# Single-residue edits to a nanobody designed against ribosomal protein uL24

The target is large ribosomal subunit protein uL24 from a Legionellales bacterium.

Target sequence: MAMNKIQKSDTVVVLAGKEKGKTGVVQKLDGDYAVVEGLNMLTHYVKRDQQRGTEGALKKMEAPIHLSNLAYYDTKEKKPVKIGFKVLSDGAKIRYNKRTKKEVGK

Starting nanobody (numbered sequentially along the chain, as is the target): QVKLEESGGGLVQAGGSLRLSCAASGSTSFLGIMGWFRQAPGKEREFVADIRLLSGTTYYADSVKGRFTIYRDNYKNTVYLQMNSLKPEDTAVYYCNAFDVLRRRDYWGQGTQVTVSS

Predicted starting complex, target first:
């Protein structure tokens, strides 16, 4: 089974577009898309719901971001990082920062 | 495509309760909001309640606040509307709505009739 470079609960940084440079925590992943807390905010109205009117009736939500526009973000180095995979002596697969060689996502 | 299947409507006396269900199937991975609208004869469709599927945050129309509760089943793409203390004014066709945040598209069910007699 292939291991994903970006996983739920990772901190990521946006690489392109309106949100470029912003960081957030991955809340959901499916296919090539992730939902990241606080990023890519969308306000939704149903076309015939003019009575929702107040800020409490307006629904802000995070729209998905394509994984090609995200990178794992090392909050201590304050940098995006390239992710490698390795198998430990007990057979467990882990992700690591290719530059520092340290495990990520603990 | 997303398909929405409603159930739970019917005839009930004022003061009674009903629970509506809406099950989503198909390409449901990025549904962000599910909820309910209703339309009484001669009136425009109006918002009733919805729930953000990721956070669980709920919103209600003022006319149903305190009487209706929307909630979800985290293991199924299903939302429920518990309707308590029903009034004749709640009589309407209730429509399930779901919004796909990736495709920016709304989906609608066929509707289920709720009739509250005095």
């Amino acid at each position: 089974m292939a291991m994903n470079k970006i996983q739920k609960s990772d901190t990521v940084v946006v690489l392109a577009g309106k949100e470029k440079g912003k960081t957030g925590v991955v809340q959901k992943l499916d296919g090539d898309y992730a939902v990241v807390e606080g990023l890519n905010m969308l306000t939704h109205y149903v076309k015939r719901d003019q009575q929702r009117g107040t800020e409490g009736a307006l629904k802000k939500m995070e729209a998905p971001i394509h994984l090609s526009n995200l990178a794992y973000y090392d909050t201590k180095e304050k940098k995006p990082v390239k992710i490698g995979f390795k198998v430990l002596s007990d057979g467990a697969k882990i992700r690591y920062n290719k530059r520092t060689k340290k495990e990520v996502g603990k | 495509q997303v398909k929405l299947e409603e159930s739970g409507g019917g005839l009930v006396q004022a003061g009674g309760s009903l629970r509506l269900s809406c099950a989503a199937s198909g390409s449901t991975s990025f549904l962000g909001i599910m909820g309910w609208f209703r339309q009484a004869p001669g009136k425009e469709r109006e918002f009733v309640a919805d729930i953000r599927l990721l956070s669980g945050t709920t919103y209600y129309a003022d006319s149903v606040k305190g009487r209706f509760t929307i909630y979800r089943d985290n293991y199924k793409n299903t939302v429920y509307l518990q309707m308590n203390s029903l009034k004749p004014e709640d009589t309407a066709v209730y429509y399930c709505n779901a919004f796909d945040v990736l495709r920016r598209r709304d989906y609608w069910g066929q509707g289920t009739q709720v009739t509250v007699s005095s």

All structures and binding changes described here are computed predictions, not measurements.

## 1. Tyr59His

Under Tyr59His, predicted binding to the target is essentially unaffected. In the starting design, the binder's Tyr59 in CDR2 only grazes target Ala57, and histidine makes similarly faint contact with target Lys59. Neither ring is much engaged, which may explain why the exchange matters so little. The starting design remains the reference.

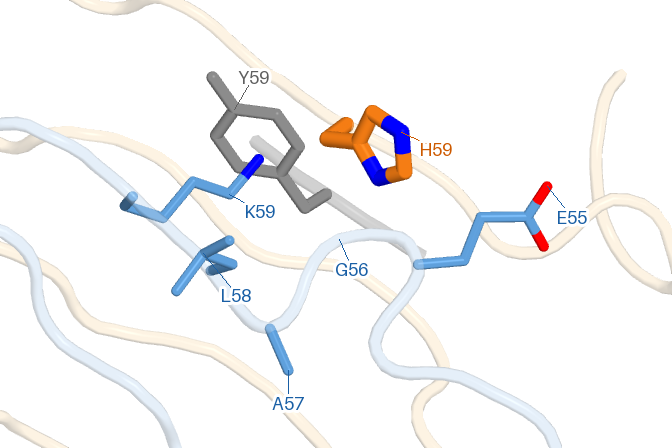
Tyr59His beside target Glu55 through Lys59, with the old side chain in gray, the new one in orange and target residues in blue. Dashes in these pictures mark polar contacts in a single prediction; some don't hold up in repeat predictions, and the text doesn't count them.

## 2. Phe30Lys

Phe30Lys is predicted to make the nanobody bind the target worse. The binder's Phe30, in CDR1, rests against target Asp30, Tyr33, Val35 and Pro64, a largely nonpolar patch well suited to an aromatic ring. The lysine variant has no reliable modelled pose, so its contacts cannot be read. A flexible, charged chain is plausibly a poor cover for this patch, even with an aspartate at hand. Phe30 stays.

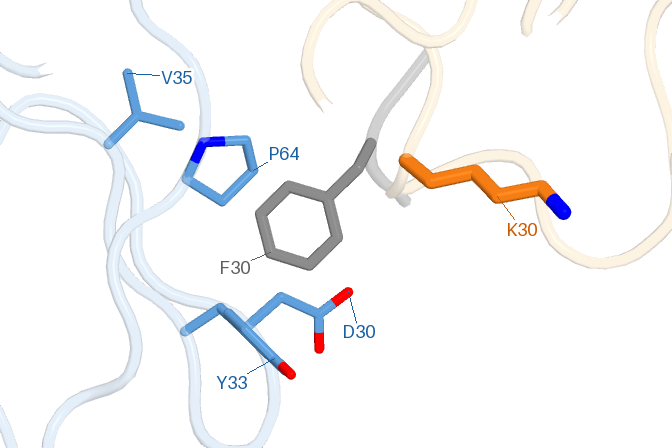
Phe30Lys, with the variant laid onto the reference pose, near target Asp30, Tyr33, Val35 and Pro64.

## 3. Asp106His

As far as binding the target goes, Asp106His is expected to be detrimental. The binder's Asp106, in CDR3, forms a hydrogen bond with target His44, whereas the histidine variant cannot be placed on the target with confidence. The edit removes a good hydrogen-bond acceptor and a negative charge facing a protein rich in lysine, and either loss could contribute. Asp106 is retained.

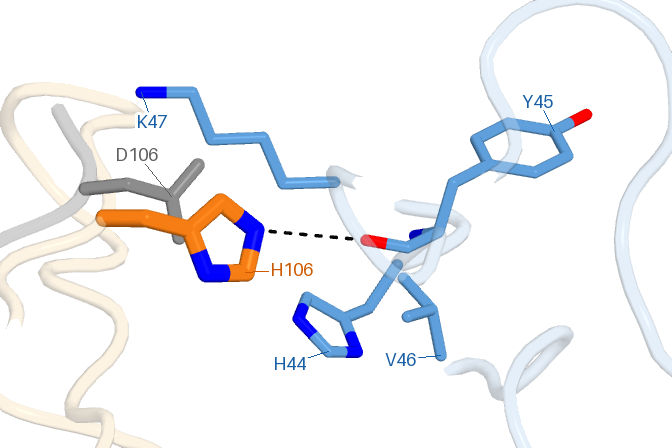
Asp106His alongside target His44, Tyr45, Val46 and Lys47.

## 4. Leu54Gln

Versus the reference, the Leu54Gln variant is predicted to be the weaker binder. Leu54, in the binder's CDR2, lies against target Gln27. Glutamine could in principle hydrogen-bond to that residue, but the variant yields no dependable pose in which to check. The result suggests that nonpolar packing is useful here even against a polar partner, and the leucine is kept.

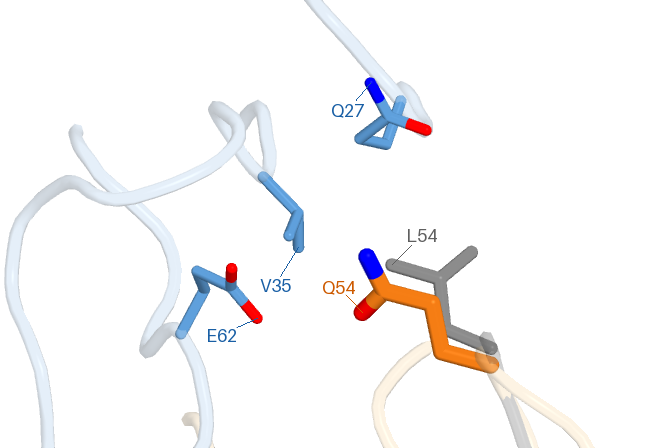
Leu54Gln near target Gln27, Val35 and Glu62.

## 5. Ser29His

The Ser29His variant's predicted affinity sinks below the reference. In CDR1, the binder's Ser29 makes a backbone hydrogen bond to target Lys28, and both touches and hydrogen-bonds to target Asp30. With histidine, the position of the nanobody on the target becomes uncertain. An imidazole ring may be too large to reproduce the close approach of a serine hydroxyl. The edit is not carried forward.

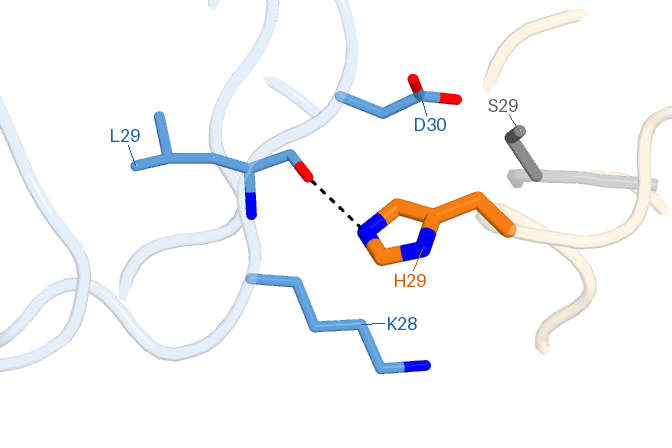
Ser29His next to target Lys28, Leu29 and Asp30.

## 6. Ser29Lys

Modelled affinity after Ser29Lys stands below that of the reference. Lysine might seem able to replace serine's hydrogen bond to target Asp30 with a salt bridge, but no trustworthy pose emerges. As with histidine, a longer side chain may not suit the short-range contacts with target Lys28 and Asp30. The reference keeps Ser29.

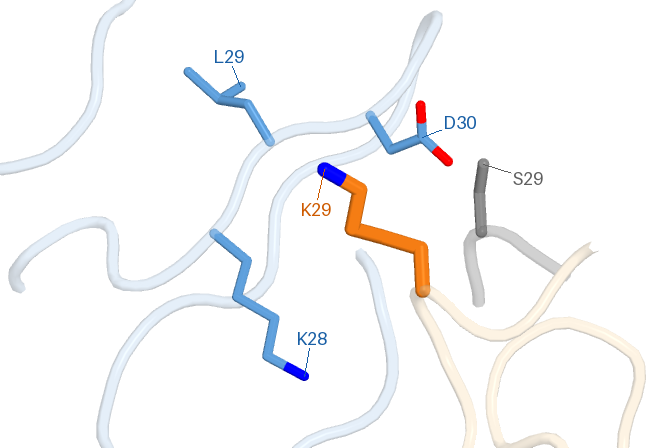
Ser29Lys next to target Lys28, Leu29 and Asp30.

## 7. Val101Thr

Under Val101Thr, predicted binding to the target is better. The binder's Val101, in CDR3, contacts target Leu42, Met61, Ala63 and Pro64, while threonine keeps only the Met61 contact. The edit preserves the branched shape but exchanges a methyl group for a hydroxyl. With less packing and no new hydrogen bond to the target, the contacts do not explain the gain. The Thr101 variant becomes the reference.

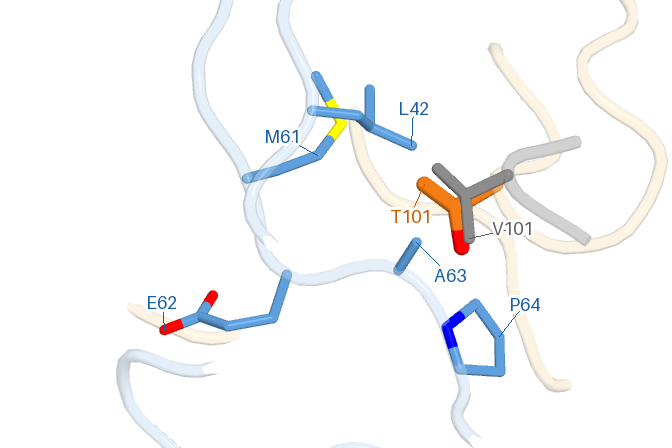
Val101Thr near target Leu42, Met61, Glu62, Ala63 and Pro64.

## 8. Arg104Leu

Arg104Leu is predicted to make the nanobody bind the target about the same as before. Arg104, in the binder's CDR3, leans on target Leu42, and a leucine in its place barely reaches that residue. A hydrophobic replacement thus brings no extra packing, and the original contact and charge appear to matter little. Arg104 remains in the reference.

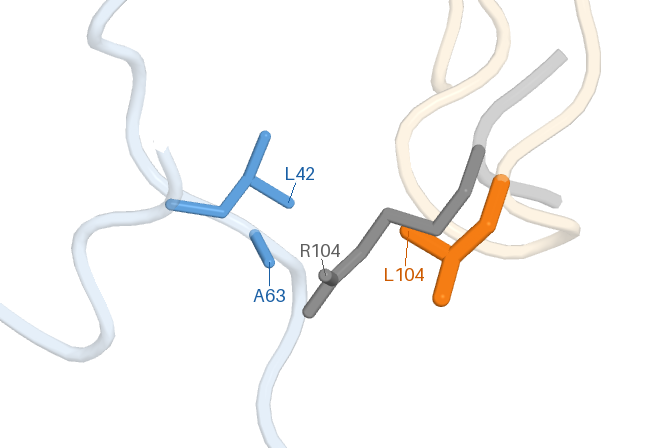
Arg104Leu beside target Leu42 and Ala63.

## 9. Arg52Gln

As far as binding the target goes, Arg52Gln is computed to be beneficial. In the reference, the binder's Arg52 in CDR2 packs against target Lys59 and hydrogen-bonds to the backbone of target Lys60. The shorter, neutral glutamine only brushes both. One reasonable inference is that removing a positive charge beside two lysines is worth more than the lost contacts. Gln52 joins Thr101 in the new reference.

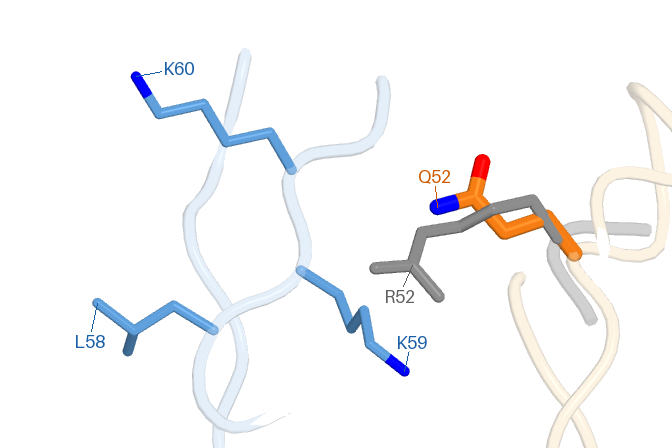
Arg52Gln facing target Leu58, Lys59 and Lys60.

## 10. Ser29Phe

Versus the reference, the Ser29Phe variant is expected to be the weaker binder. The binder's Phe29 keeps the backbone hydrogen bond to target Lys28 and spreads over target Lys28, Leu29 and Asp30, but it loses serine's hydrogen bond to Asp30. The broader packing evidently does not compensate. Taken with the histidine and lysine variants, this points to a preference for a small hydrogen-bonding residue, and Ser29 stays.

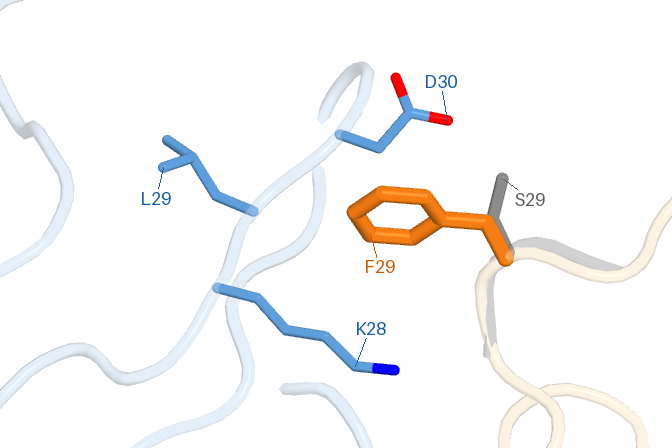
Ser29Phe against target Lys28, Leu29 and Asp30.

## 11. Gly32Ala

The Gly32Ala variant's computed affinity falls below the reference. The binder's Gly32, in CDR1, hardly touches target Met61, and the added methyl group of alanine makes a fuller contact. Elsewhere, however, binder Tyr59 loses its packing against target Lys59, and binder Trp108 leaves target Val46. The methyl may shift how the nanobody sits, or the loop may need glycine's backbone freedom. Gly32 is retained.

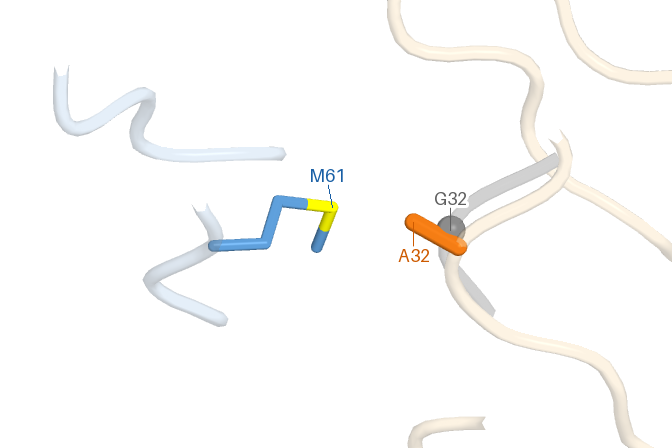
Gly32Ala beside target Met61.

## 12. Thr101Val

Predicted affinity after Thr101Val stands far below that of the reference. This edit restores the original CDR3 valine, now alongside Gln52, and with it the packing against target Leu42, Met61, Ala63 and Pro64. Binder Gln52 also gains a hydrogen bond to the backbone of target Lys60, while binder Tyr59 loses contact with target Lys59.

These changes do not account for so large a drop. Still, threonine is now favored over valine with either arginine or glutamine at binder position 52, a reminder that more contacts need not mean a better design. Thr101 stays.

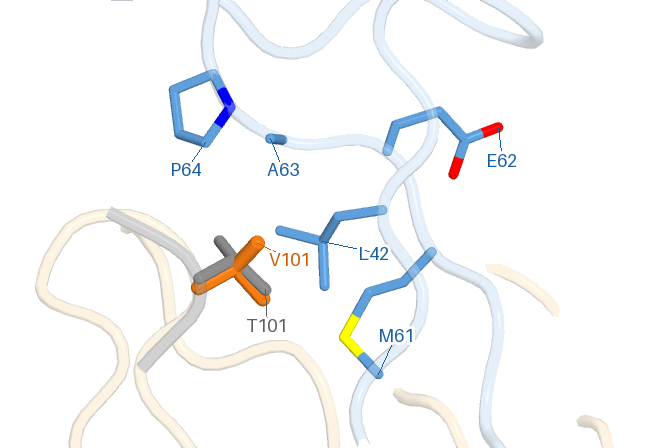
Thr101Val near target Leu42, Met61, Glu62, Ala63 and Pro64.

## 13. Phe99Leu

Under Phe99Leu, modelled binding to the target is worse. The binder's Phe99, in CDR3, spans target Leu42, His44 and Met61, whereas leucine reaches only His44. The hydrogen bond from binder Asp106 to target His44 also disappears, as does the packing of binder Tyr59 on target Gly56 and of binder Trp108 on target Val46. Hydrophobicity alone seems insufficient, and the site probably needs the breadth of the ring. Phe99 is kept.

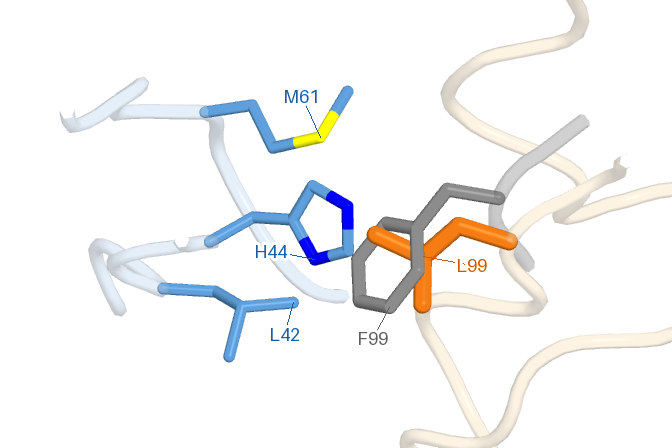
Phe99Leu among target Leu42, His44 and Met61.

## 14. Ile33Pro

Ile33Pro is predicted to leave the nanobody binding the target about equally well. Ile33, in the binder's CDR1, contacts target Lys59 and Met61, and the compact proline retains only Met61. Meanwhile, the binder's framework residue Glu44 gains a salt bridge with target Arg48. The gain and loss may offset each other, although this variant cannot separate them. The reference is unchanged.

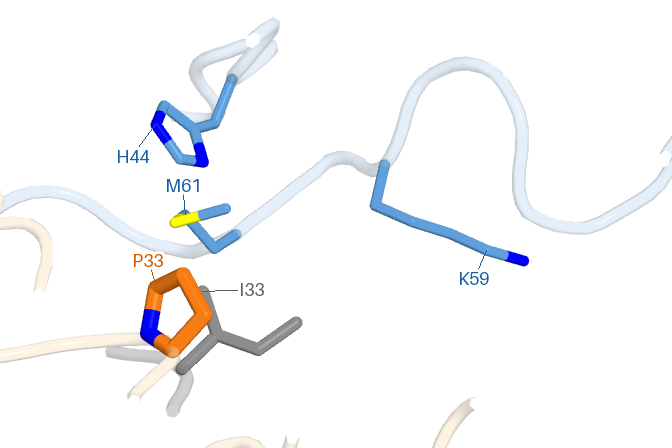
Ile33Pro near target His44, Lys59 and Met61.

## 15. Ile33Leu

As far as binding the target goes, Ile33Leu is predicted to be beneficial. Like isoleucine, the binder's Leu33 packs against target Lys59 and Met61, but it branches one carbon farther from the backbone. The changes in contacts lie elsewhere. Binder Phe47 gains contact with target Val46 as binder Trp108 loses it, and binder Tyr59 trades target Lys59 for Arg48.

Leucine's shape may let the nanobody settle more favorably while keeping the same nonpolar contacts at this position. Leu33 joins Gln52 and Thr101 in the reference.

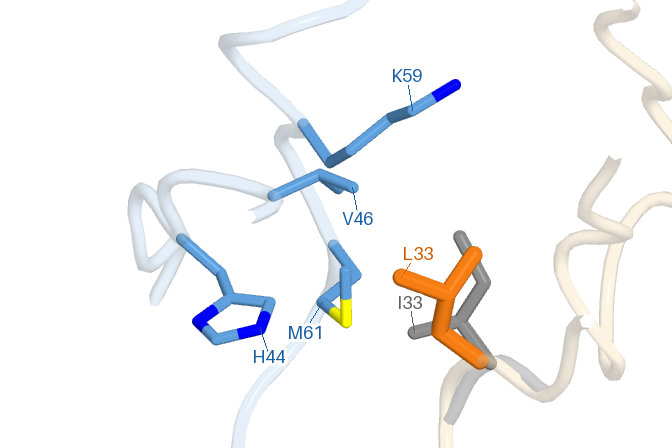
Ile33Leu near target His44, Val46, Lys59 and Met61.

## 16. Phe99Asn

Versus the reference, the Phe99Asn variant is predicted to be by far the weaker binder. Asparagine at this CDR3 position keeps contact with target His44 but gives up Leu42 and Met61. The binder's Thr101, which also touches target Leu42 in the current reference, loses that contact. Like leucine, asparagine appears too small to span the site, and its polar amide is probably an even poorer match for the two hydrophobic residues. Phe99 remains.

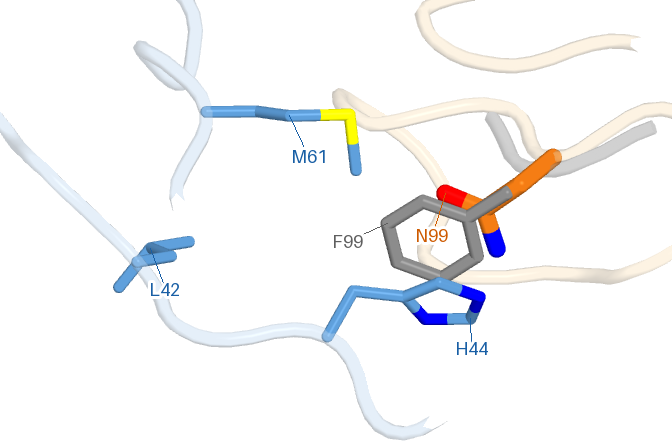
Phe99Asn among target Leu42, His44 and Met61.

## 17. Tyr59Phe

The Tyr59Phe variant's predicted affinity stays roughly level with the reference. The binder's Tyr59 now lies against target Arg48, Glu55 and Gly56 and hydrogen-bonds to the backbone of Glu55. Phenylalanine, which lacks the hydroxyl, gives up these contacts and only skims target Lys59. Together with the earlier histidine variant, this suggests that the shifting contacts of this CDR2 position contribute little. Tyr59 is retained.

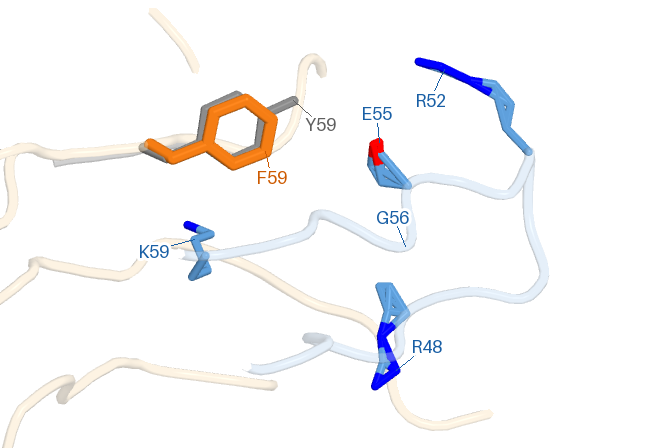
Tyr59Phe near target Arg48, Arg52, Glu55, Gly56 and Lys59.

## The final design and what the target favors

The best design overall carries Ile33Leu, Arg52Gln and Val101Thr. It is predicted to bind far better than the starting nanobody, although its modelled interface is only moderately confident.

Final sequence: QVKLEESGGGLVQAGGSLRLSCAASGSTSFLGLMGWFRQAPGKEREFVADIQLLSGTTYYADSVKGRFTIYRDNYKNTVYLQMNSLKPEDTAVYYCNAFDTLRRRDYWGQGTQVTVSS

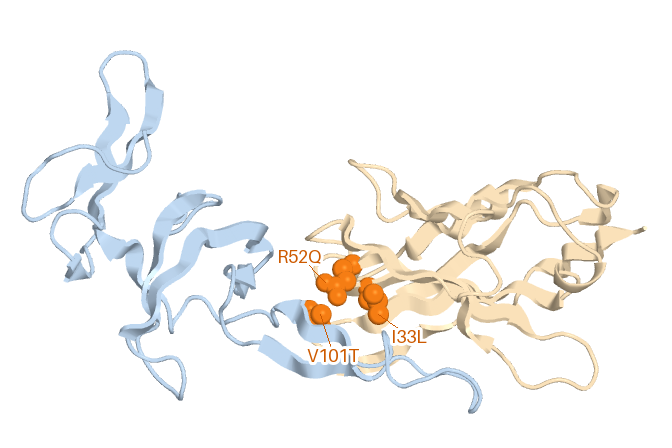
The whole final complex, with the target in pale blue, the binder in pale orange and the side chains that differ from the start as orange spheres.

The predictions favor aromatic side chains on two largely nonpolar patches of the target's strands. Binder Phe99 covers target Leu42, His44 and Met61, and binder Phe30 covers target Tyr33, Val35 and Pro64. Around them, the binder does best with leucine at position 33 against target Lys59 and Met61, leucine at 54 against target Gln27, and glycine at 32. At binder position 101, threonine is preferred to valine, for reasons the contacts leave unclear.

Among polar contacts, the predictions favor a small hydrogen-bonding residue at binder position 29 for target Asp30, and aspartate at 106 for target His44. Neutral glutamine is preferred to arginine at binder position 52, beside target Lys59 and Lys60. The final model also has salt bridges from binder Asp50 to target Lys59 and from binder Asp62 to target Arg52, though no edit tests them. Binder positions 59 and 104 tolerate the replacements tried.

The predictions argue against enlarging binder residue 29 or 32, shrinking the ring at 99, making 30 or 54 polar, and placing a positive charge at 52. Extra packing is not a sufficient guide on this target, since the variants that add it at binder positions 29, 32 and 101 are all predicted to bind worse.